# Editing a minibinder against a Harpellales YCII-related protein

The starting design was an 81-residue minibinder whose second strand paired with a strand of its target, a YCII-related domain-containing protein from Harpellales. Every structure and effect reported here came from computational prediction of the interface, not from measurement.

Target sequence: MIQQNPKYFYFIIHESTDPIHVARKPSVVDEHVAYLKTIKAESYLQSAAVIKNKDGDYIGAILLCRADSEHHAKSLIENDPFVKDGIWDINTLKVHEVLIMHI

Starting design: QLSAEDADYYFYLNLPASEFLDSTITFYLFDENGNDDPDVEDGDIALFELVDEDTGKTAEKTGKFKGNAVTITLDPDLFDN

This is the structural model for those sequences.
């Protein structure tokens, strides 16, 4: 349940470079996409960013989440199939509470 | 002529920039209901204030929205001043 005055958090995370995780990624993509659609439809996911190296390979992601607390927002990220299966390296996770300003 | 005061959207990112230099980042905005944000118009200006979390150095990038997406490039020398 989202509070009347929800907060916003940016999460930055690397894709794992471990060959086992890289090889596993194709089998997890559909679950990851379905999960993102779910949290997007529930209004938790407000923005997503993909980070690609110069060769066009995905190397990381940034997610903007609307949540009741940092703990709630972190649980959303930790429940992502990419995190659960190690595709996104949780040890690289950075979290910032942010305001989005229109200027 | 672009400036911070002309931006329609402001993003502040504190990131481990040395790990993401020489990359591109594409941001997608959604509305409060999870749909593509209908208030974003083609050509809307996004200003990114970037902070390298390892050094505290700052840089600015701007981008223009196409649909609900905007892309910036983190050049290898982004924080070299």
């Amino acid at each position: 349940m989202i509070q009347q005055n929800p907060k916003y958090f940016y999460f930055i995370i690397h894709e794992s470079t471990d060959p086992i995780h890289v090889a596993r990624k194709p089998s997890v993509v559909d679950e990851h996409v379905a999960y993102l659609k779910t949290i997007k439809a529930e209004s938790y996911l407000q923005s997503a960013a993909v980070i690609k190296n110069k060769d066009g390979d995905y190397i990381g992601a940034i997610l903007l989440c609307r949540a009741d607390s940092e703990h709630h927002a972190k649980s959303l990220i930790e429940n992502d199939p990419f995190v659960k299966d190690g595709i996104w390296d949780i040890n690289t996770l950075k979290v910032h509470e942010v305001l989005i300003m229109h200027i | 002529q672009l400036s911070a005061e002309d931006a329609d959207y402001y993003f502040y990112l504190n990131l481990p920039a040395s790990e993401f230099l020489d990359s591109t980042i594409t941001f997608y905005l959604f509305d409060e209901n999870g749909n593509d944000d209908p208030d974003v118009e083609d050509g809307d200006i996004a200003l990114f204030e970037l902070v390298d979390e390892d050094t505290g150095k700052t840089a600015e990038k701007t981008g223009k929205f196409k649909g609900n997406a905007v892309t910036i490039t983190l050049d290898p020398d982004l924080f070299d001043n």

Binder T24, T26, Y28 and F30 made backbone hydrogen bonds with target K52, V50, A48 and Q46, respectively. Binder F20, I25 and F27 covered a largely hydrophobic surface that included target I12, A49, I51 and I62. The binder's first strand met target Y10 and H96, while its loop residues D36 and E53 formed salt bridges with target K40 and K94.

## Trial 1: E53Y

E53Y was predicted to be damaging relative to the starting design, which remained the parent, or best design so far. Tyrosine leaned against target H96, which apparently did not repay the loop's lost salt bridge with target K94.

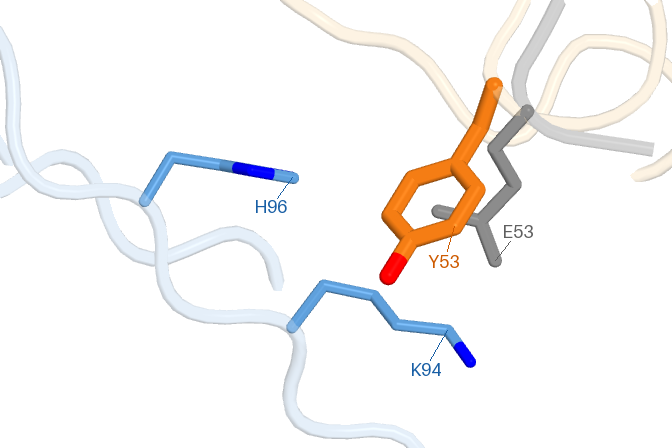
E53Y beside target K94 and H96, with the old side chain gray, the new one orange and target residues blue. Only one of the repeated predictions is pictured each time, with dashes for its possible hydrogen bonds; the description keeps to bonds found in a majority of the models.

## Trial 2: F27M

With F27M, predicted affinity decreased. Methionine kept the contact with target A49 but lost I62, and binder Y28 lost its backbone hydrogen bond to target S47. A broad ring probably covered this hydrophobic patch better than a flexible chain.

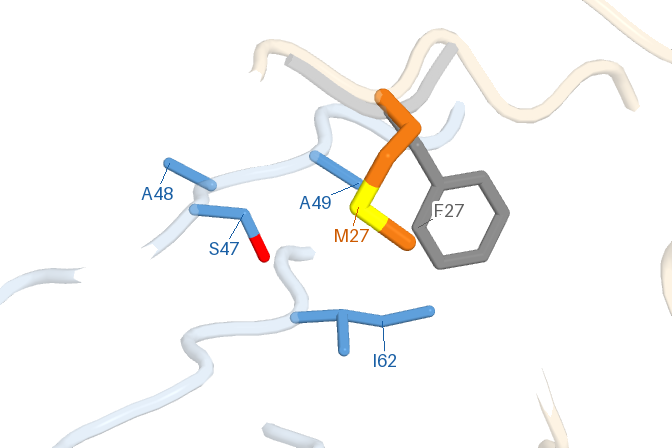
F27M with target S47, A48, A49 and I62.

## Trial 3: F30E

F30E was expected to reduce affinity sharply. Phenylalanine had rested against target K40 and the stretch from L45 to A48, whereas the variant could not be placed reliably. A nearby lysine was apparently no reason to trade that packing for a negative charge.

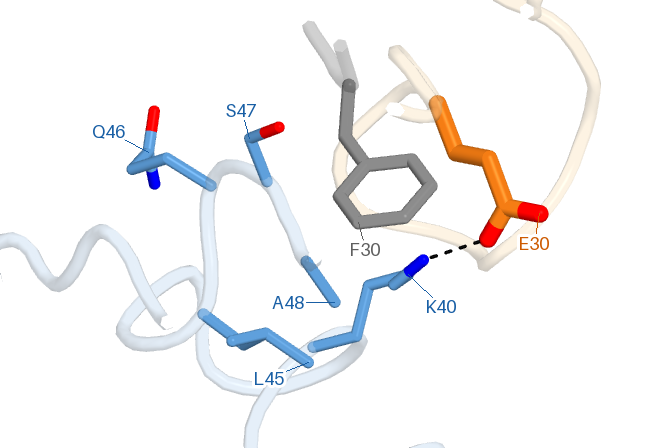
F30E with target K40 and L45 to A48.

## Trial 4: L29F and F30H

Together, L29F and F30H were predicted to be damaging. Binder F29 settled against target S47. The smaller, more polar H30 hydrogen-bonded to the backbone of target Q46 but packed only against K40, a plausible source of the loss.

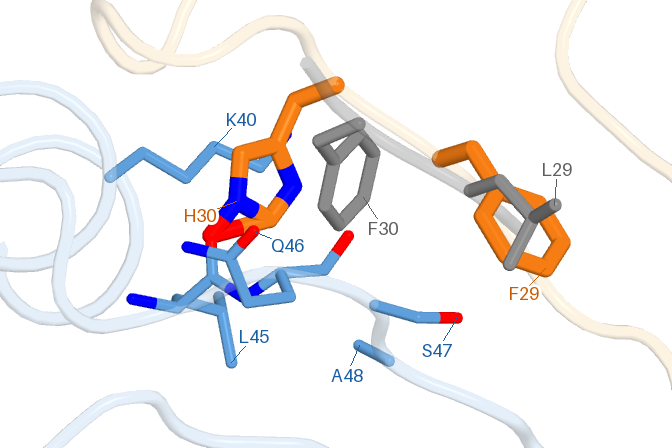
L29F and F30H near target K40 and L45 to A48.

## Trial 5: F27Y and E32M

Predicted affinity decreased with F27Y and E32M. Binder Y27 added a contact with target Y10, and binder Y9 reached target H102. However, backbone hydrogen bonds to target S43 and S47 disappeared, perhaps outweighing the extra packing.

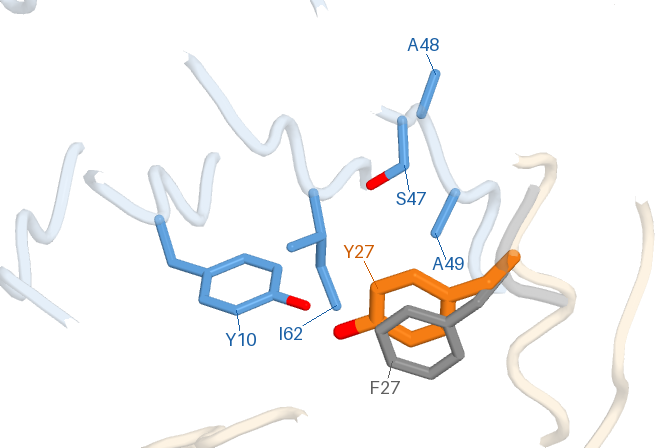
F27Y among target Y10, S47, A49 and I62.

## Trial 6: T26A and E32T

T26A with E32T was predicted to be severely damaging. Binder A26 still paired with target V50, while T32 lost the loop's hydrogen bond to target S43. Alanine favors strands less than threonine does, but the contacts alone did not explain so large a drop.

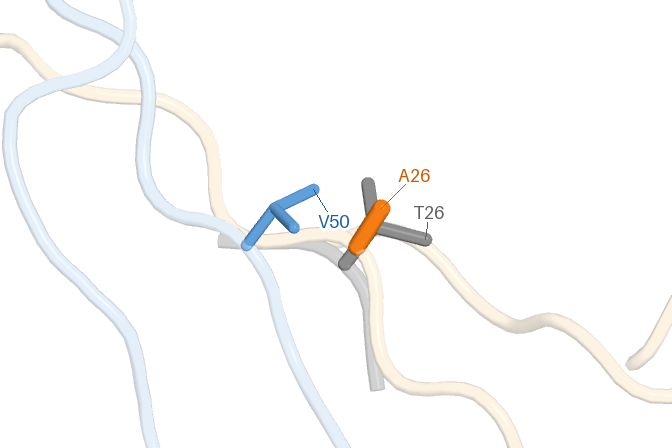
T26A beside target V50.

## Trial 7: D8E and N33G

The loop edits D8E and N33G were predicted to be tolerated, and the parent was kept. Binder position 8 had no lasting target contact in either form, and position 33 only grazed the target around K40 and A41.

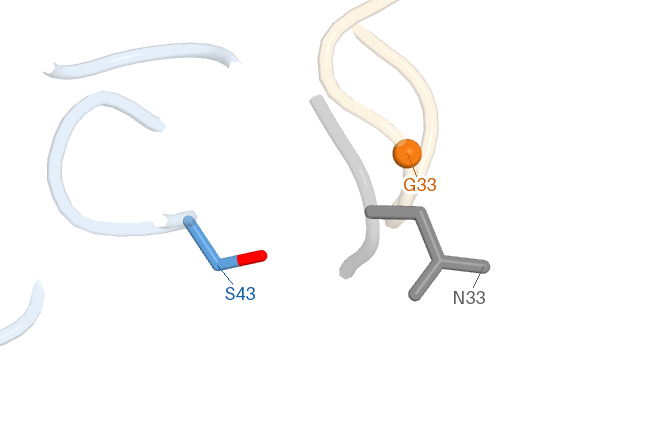
N33G near target S43.

## Trial 8: F30L

F30L caused a large decrease in predicted affinity. The ring's packing against target K40 and L45 to A48 gave way to an uncertain binding mode, suggesting that hydrophobicity without a flat aromatic surface was insufficient here.

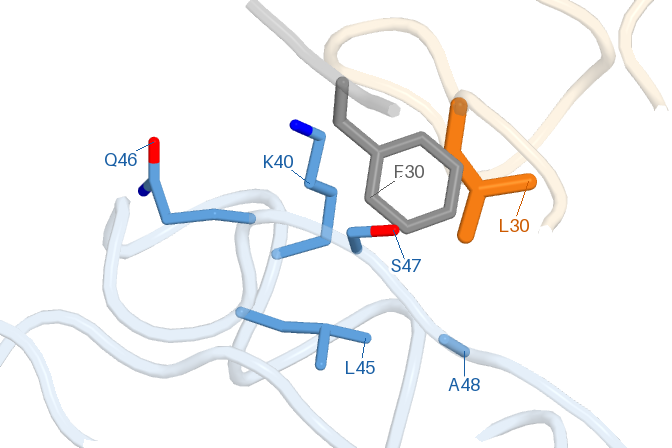
F30L with target K40 and L45 to A48.

## Trial 9: P16N, S23N and N35A

Combining P16N, S23N and N35A was expected to reduce affinity greatly. Binder N23 pressed closer to target K52 and I59, but neighboring D22 left target K54. Binder N16 still skimmed target K94, and A35 lost a faint contact with target K40. These modest shifts left the size of the effect unexplained.

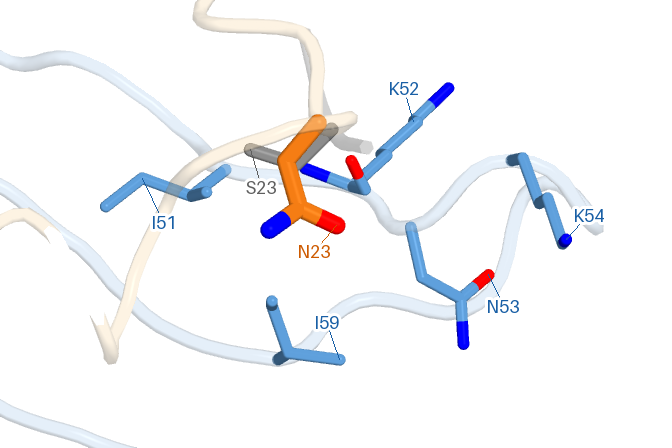
S23N with target I51 to K54 and I59.

## Trial 10: N33D

N33D left predicted affinity essentially unchanged and was not adopted. Both side chains merely brushed target K40, A41 and S43, so the added charge apparently found no firm partner.

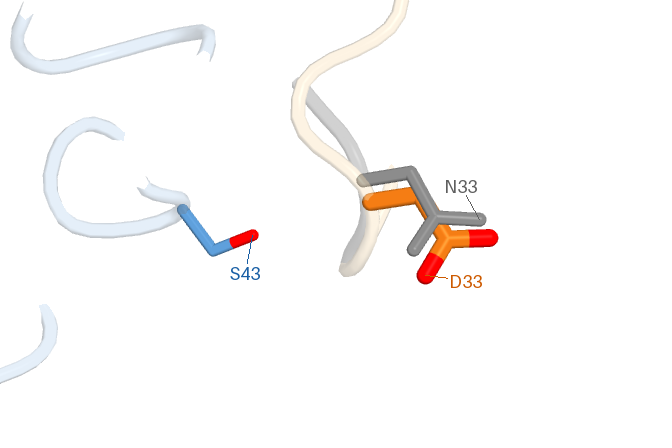
N33D near target S43.

## Trial 11: D22E, S23G and F30W

D22E, S23G and F30W were together predicted to be highly damaging. The second strand had contacted target K54 through D22 and the K40 region through F30, but no dependable arrangement now emerged. Tryptophan may have been too bulky, or glycine may have loosened the strand.

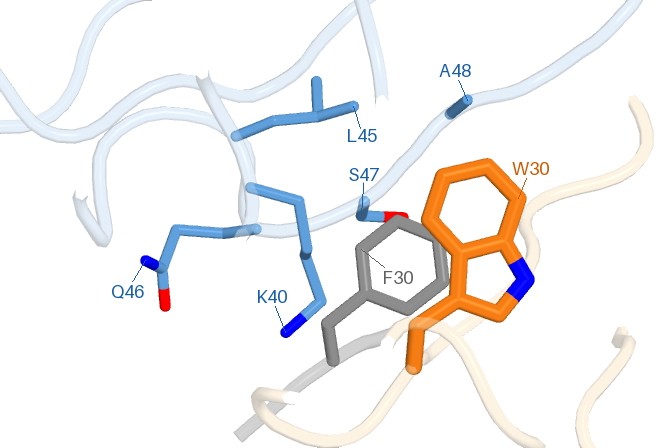
F30W with target K40 and L45 to A48.

## Trial 12: Y10Q and F20A

Predicted affinity decreased steeply with Y10Q and F20A, and the binder's placement became uncertain. Binder Y10 had made no stable target contact, whereas F20 had covered target I12, H14 and I51. Losing that cover was the likelier cause, though Y10Q could have disturbed the fold.

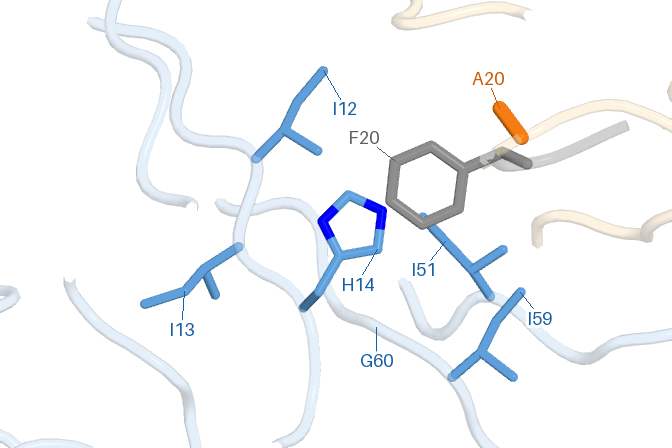
F20A among target I12, H14, I51 and I59.

## Trial 13: F11M and E32D

F11M and E32D were predicted to be advantageous, and both entered the parent. On the first strand, M11 reached target Y10, which phenylalanine had not engaged. Binder D32 kept the backbone hydrogen bond to target S43 and added a salt bridge with target R66. Either edit could have supplied the gain.

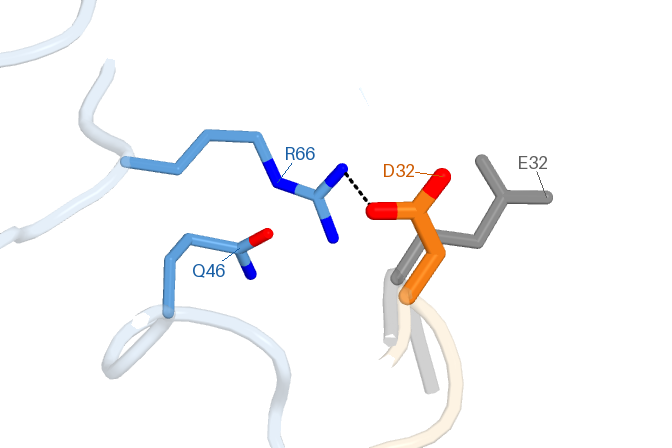
E32D with target Q46 and R66.

## Trial 14: F20Y

F20Y was expected to enhance affinity and was carried forward. The ring stayed against target I12, H14 and I51, gave up I59, and gained a hydrogen bond to the H14 backbone, presumably through its new hydroxyl. Binder L15 and E53 also gained packing against target I12 and K94, respectively.

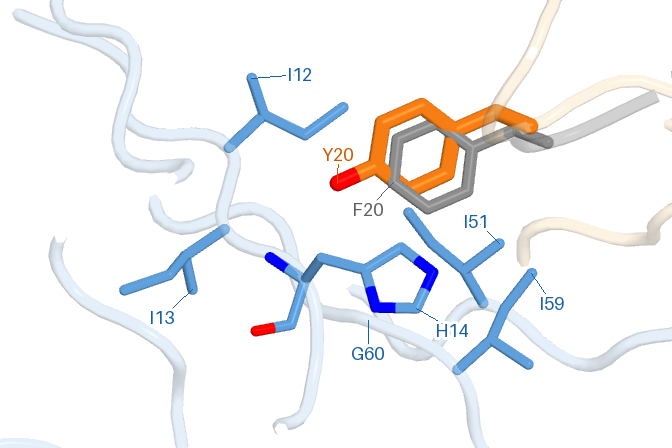
F20Y among target I12, H14, I51 and I59.

## Trial 15: N14P, E19M and F30Y

With N14P, E19M and F30Y, predicted affinity increased, and this variant became the parent. Binder P14 added packing against target Y10, and M19 lay against target H14 and T92, where glutamate had made little contact. Binder Y30 preserved the old ring's contacts except target A48.

Elsewhere, binder E53 exchanged packing against target K94 for a hydrogen bond to H96, binder L13 left target I62, and the salt bridge to target R66 disappeared. The new nonpolar contacts may have outweighed these losses, but no edit was isolated.

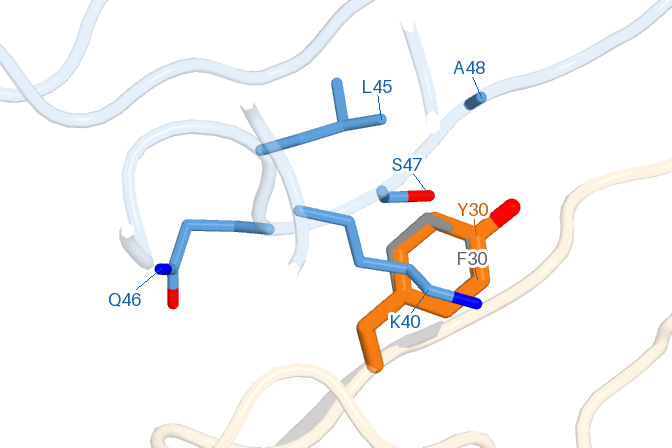
F30Y with target K40 and L45 to A48.

## Trial 16: T26S, F27L and D32G

The set T26S, F27L and D32G was predicted to be strongly damaging. Binder S26 and G32 retained their backbone bonds to target V50 and S43. As with methionine earlier, L27 lost target I62 and binder Y28 lost its bond to target S47, so removing the ring probably contributed.

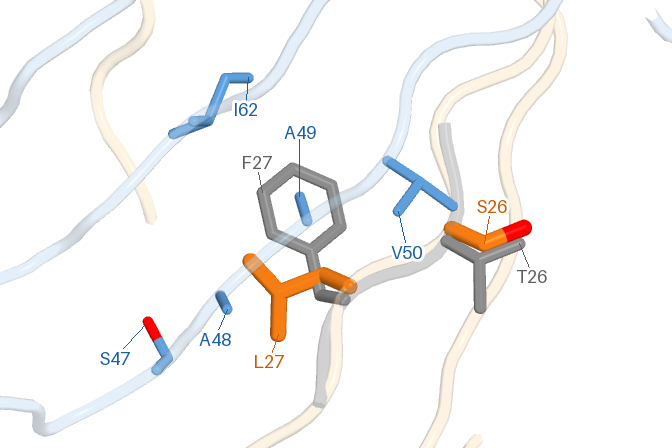
F27L and T26S beside target S47 to V50 and I62.

## Trial 17: P14V and Y20F

P14V with Y20F was expected to reduce affinity. Binder V14 no longer packed against target Y10, F20 lacked the bond to the target H14 backbone, and binder L15 left target I12. Salt bridges to target R66 and K94 returned without rescuing the design, consistent with the earlier preference for binder Y20.

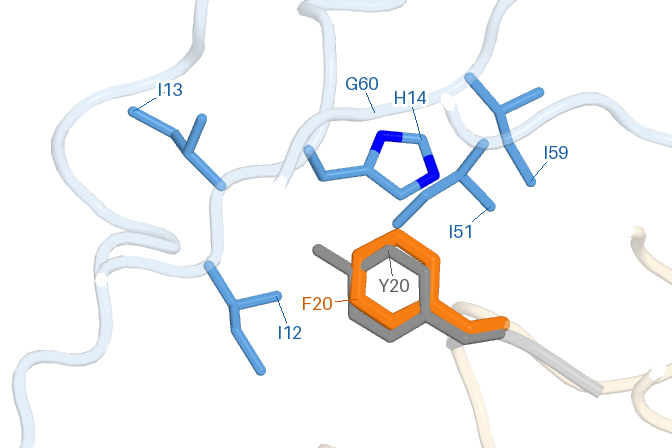
Y20F among target I12, H14, I51 and I59.

## Trial 18: D36E

D36E was predicted to be tolerated, leaving the parent in place. The longer side chain lost the salt bridge with target K40, which suggested that this loop interaction contributed little.

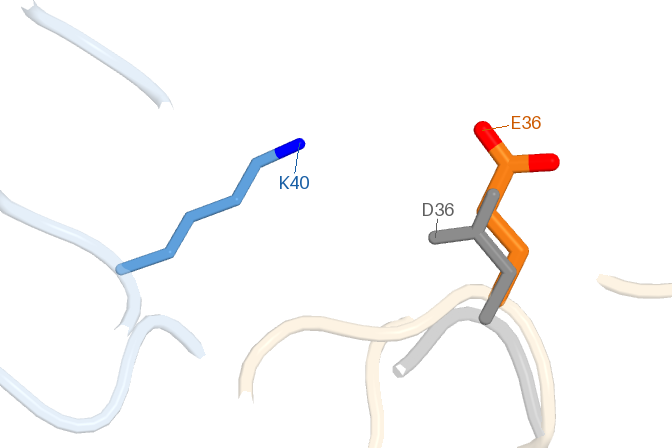
D36E near target K40.

## Trial 19: F27L, Y30F and G34D

Predicted affinity decreased markedly with F27L, Y30F and G34D. Binder L27 again missed target I62, F30 regained target A48, and D34 hardly met the target. Farther away, binder L15, M19 and Y20 lost interactions with target I12, T92 and the H14 backbone, despite new packing against target I59 and I62. Earlier results made F27L a suspect, although it was never tested alone.

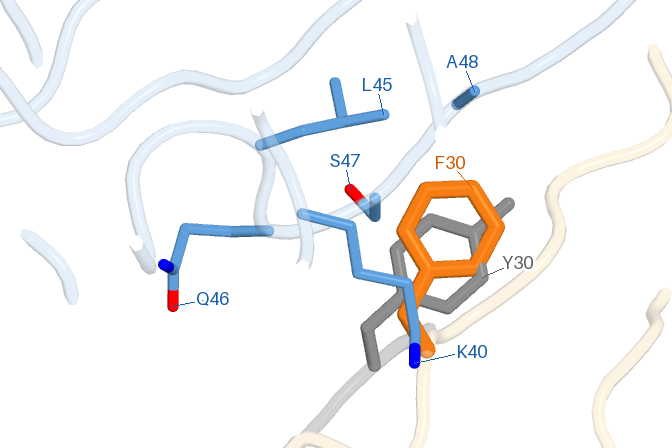
Y30F with target K40 and L45 to A48.

## The final design and what the target wants

The best design came from trial 15 and carried F11M, N14P, E19M, F20Y, F30Y and E32D. Its predicted affinity was far above that of the start, and its interface was modelled with confidence.

Final design: QLSAEDADYYMYLPLPASMYLDSTITFYLYDDNGNDDPDVEDGDIALFELVDEDTGKTAEKTGKFKGNAVTITLDPDLFDN

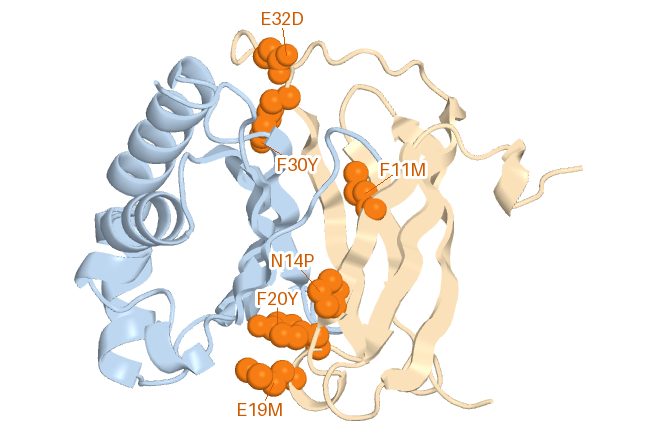
The final complex, with the target pale blue, the binder pale orange and side chains that differ from the start as orange spheres.

The predictions favored a binder strand paired along target Q46 to K52, supported by hydrophobic I25 and well-fitted aromatic rings. Binder position 27 did best with phenylalanine spanning target A49 and I62. Position 30 suited phenylalanine or tyrosine against target K40 and L45 to S47. Position 20 preferred tyrosine, which combined hydrophobic packing with a hydrogen bond to the target H14 backbone. Binder M11, P14, M19 and D32 were favored only as parts of combined edits.

The predictions argued against methionine at binder position 27, glutamate or leucine at 30, and tyrosine in place of E53. Less directly, they disfavored leucine or tyrosine at 27, histidine or tungsten at 30, and alanine at 20. Conservative changes at loop positions 8, 33 and 36 mattered little, and extra salt bridges were a less dependable guide than preserved aromatic packing and backbone hydrogen bonds.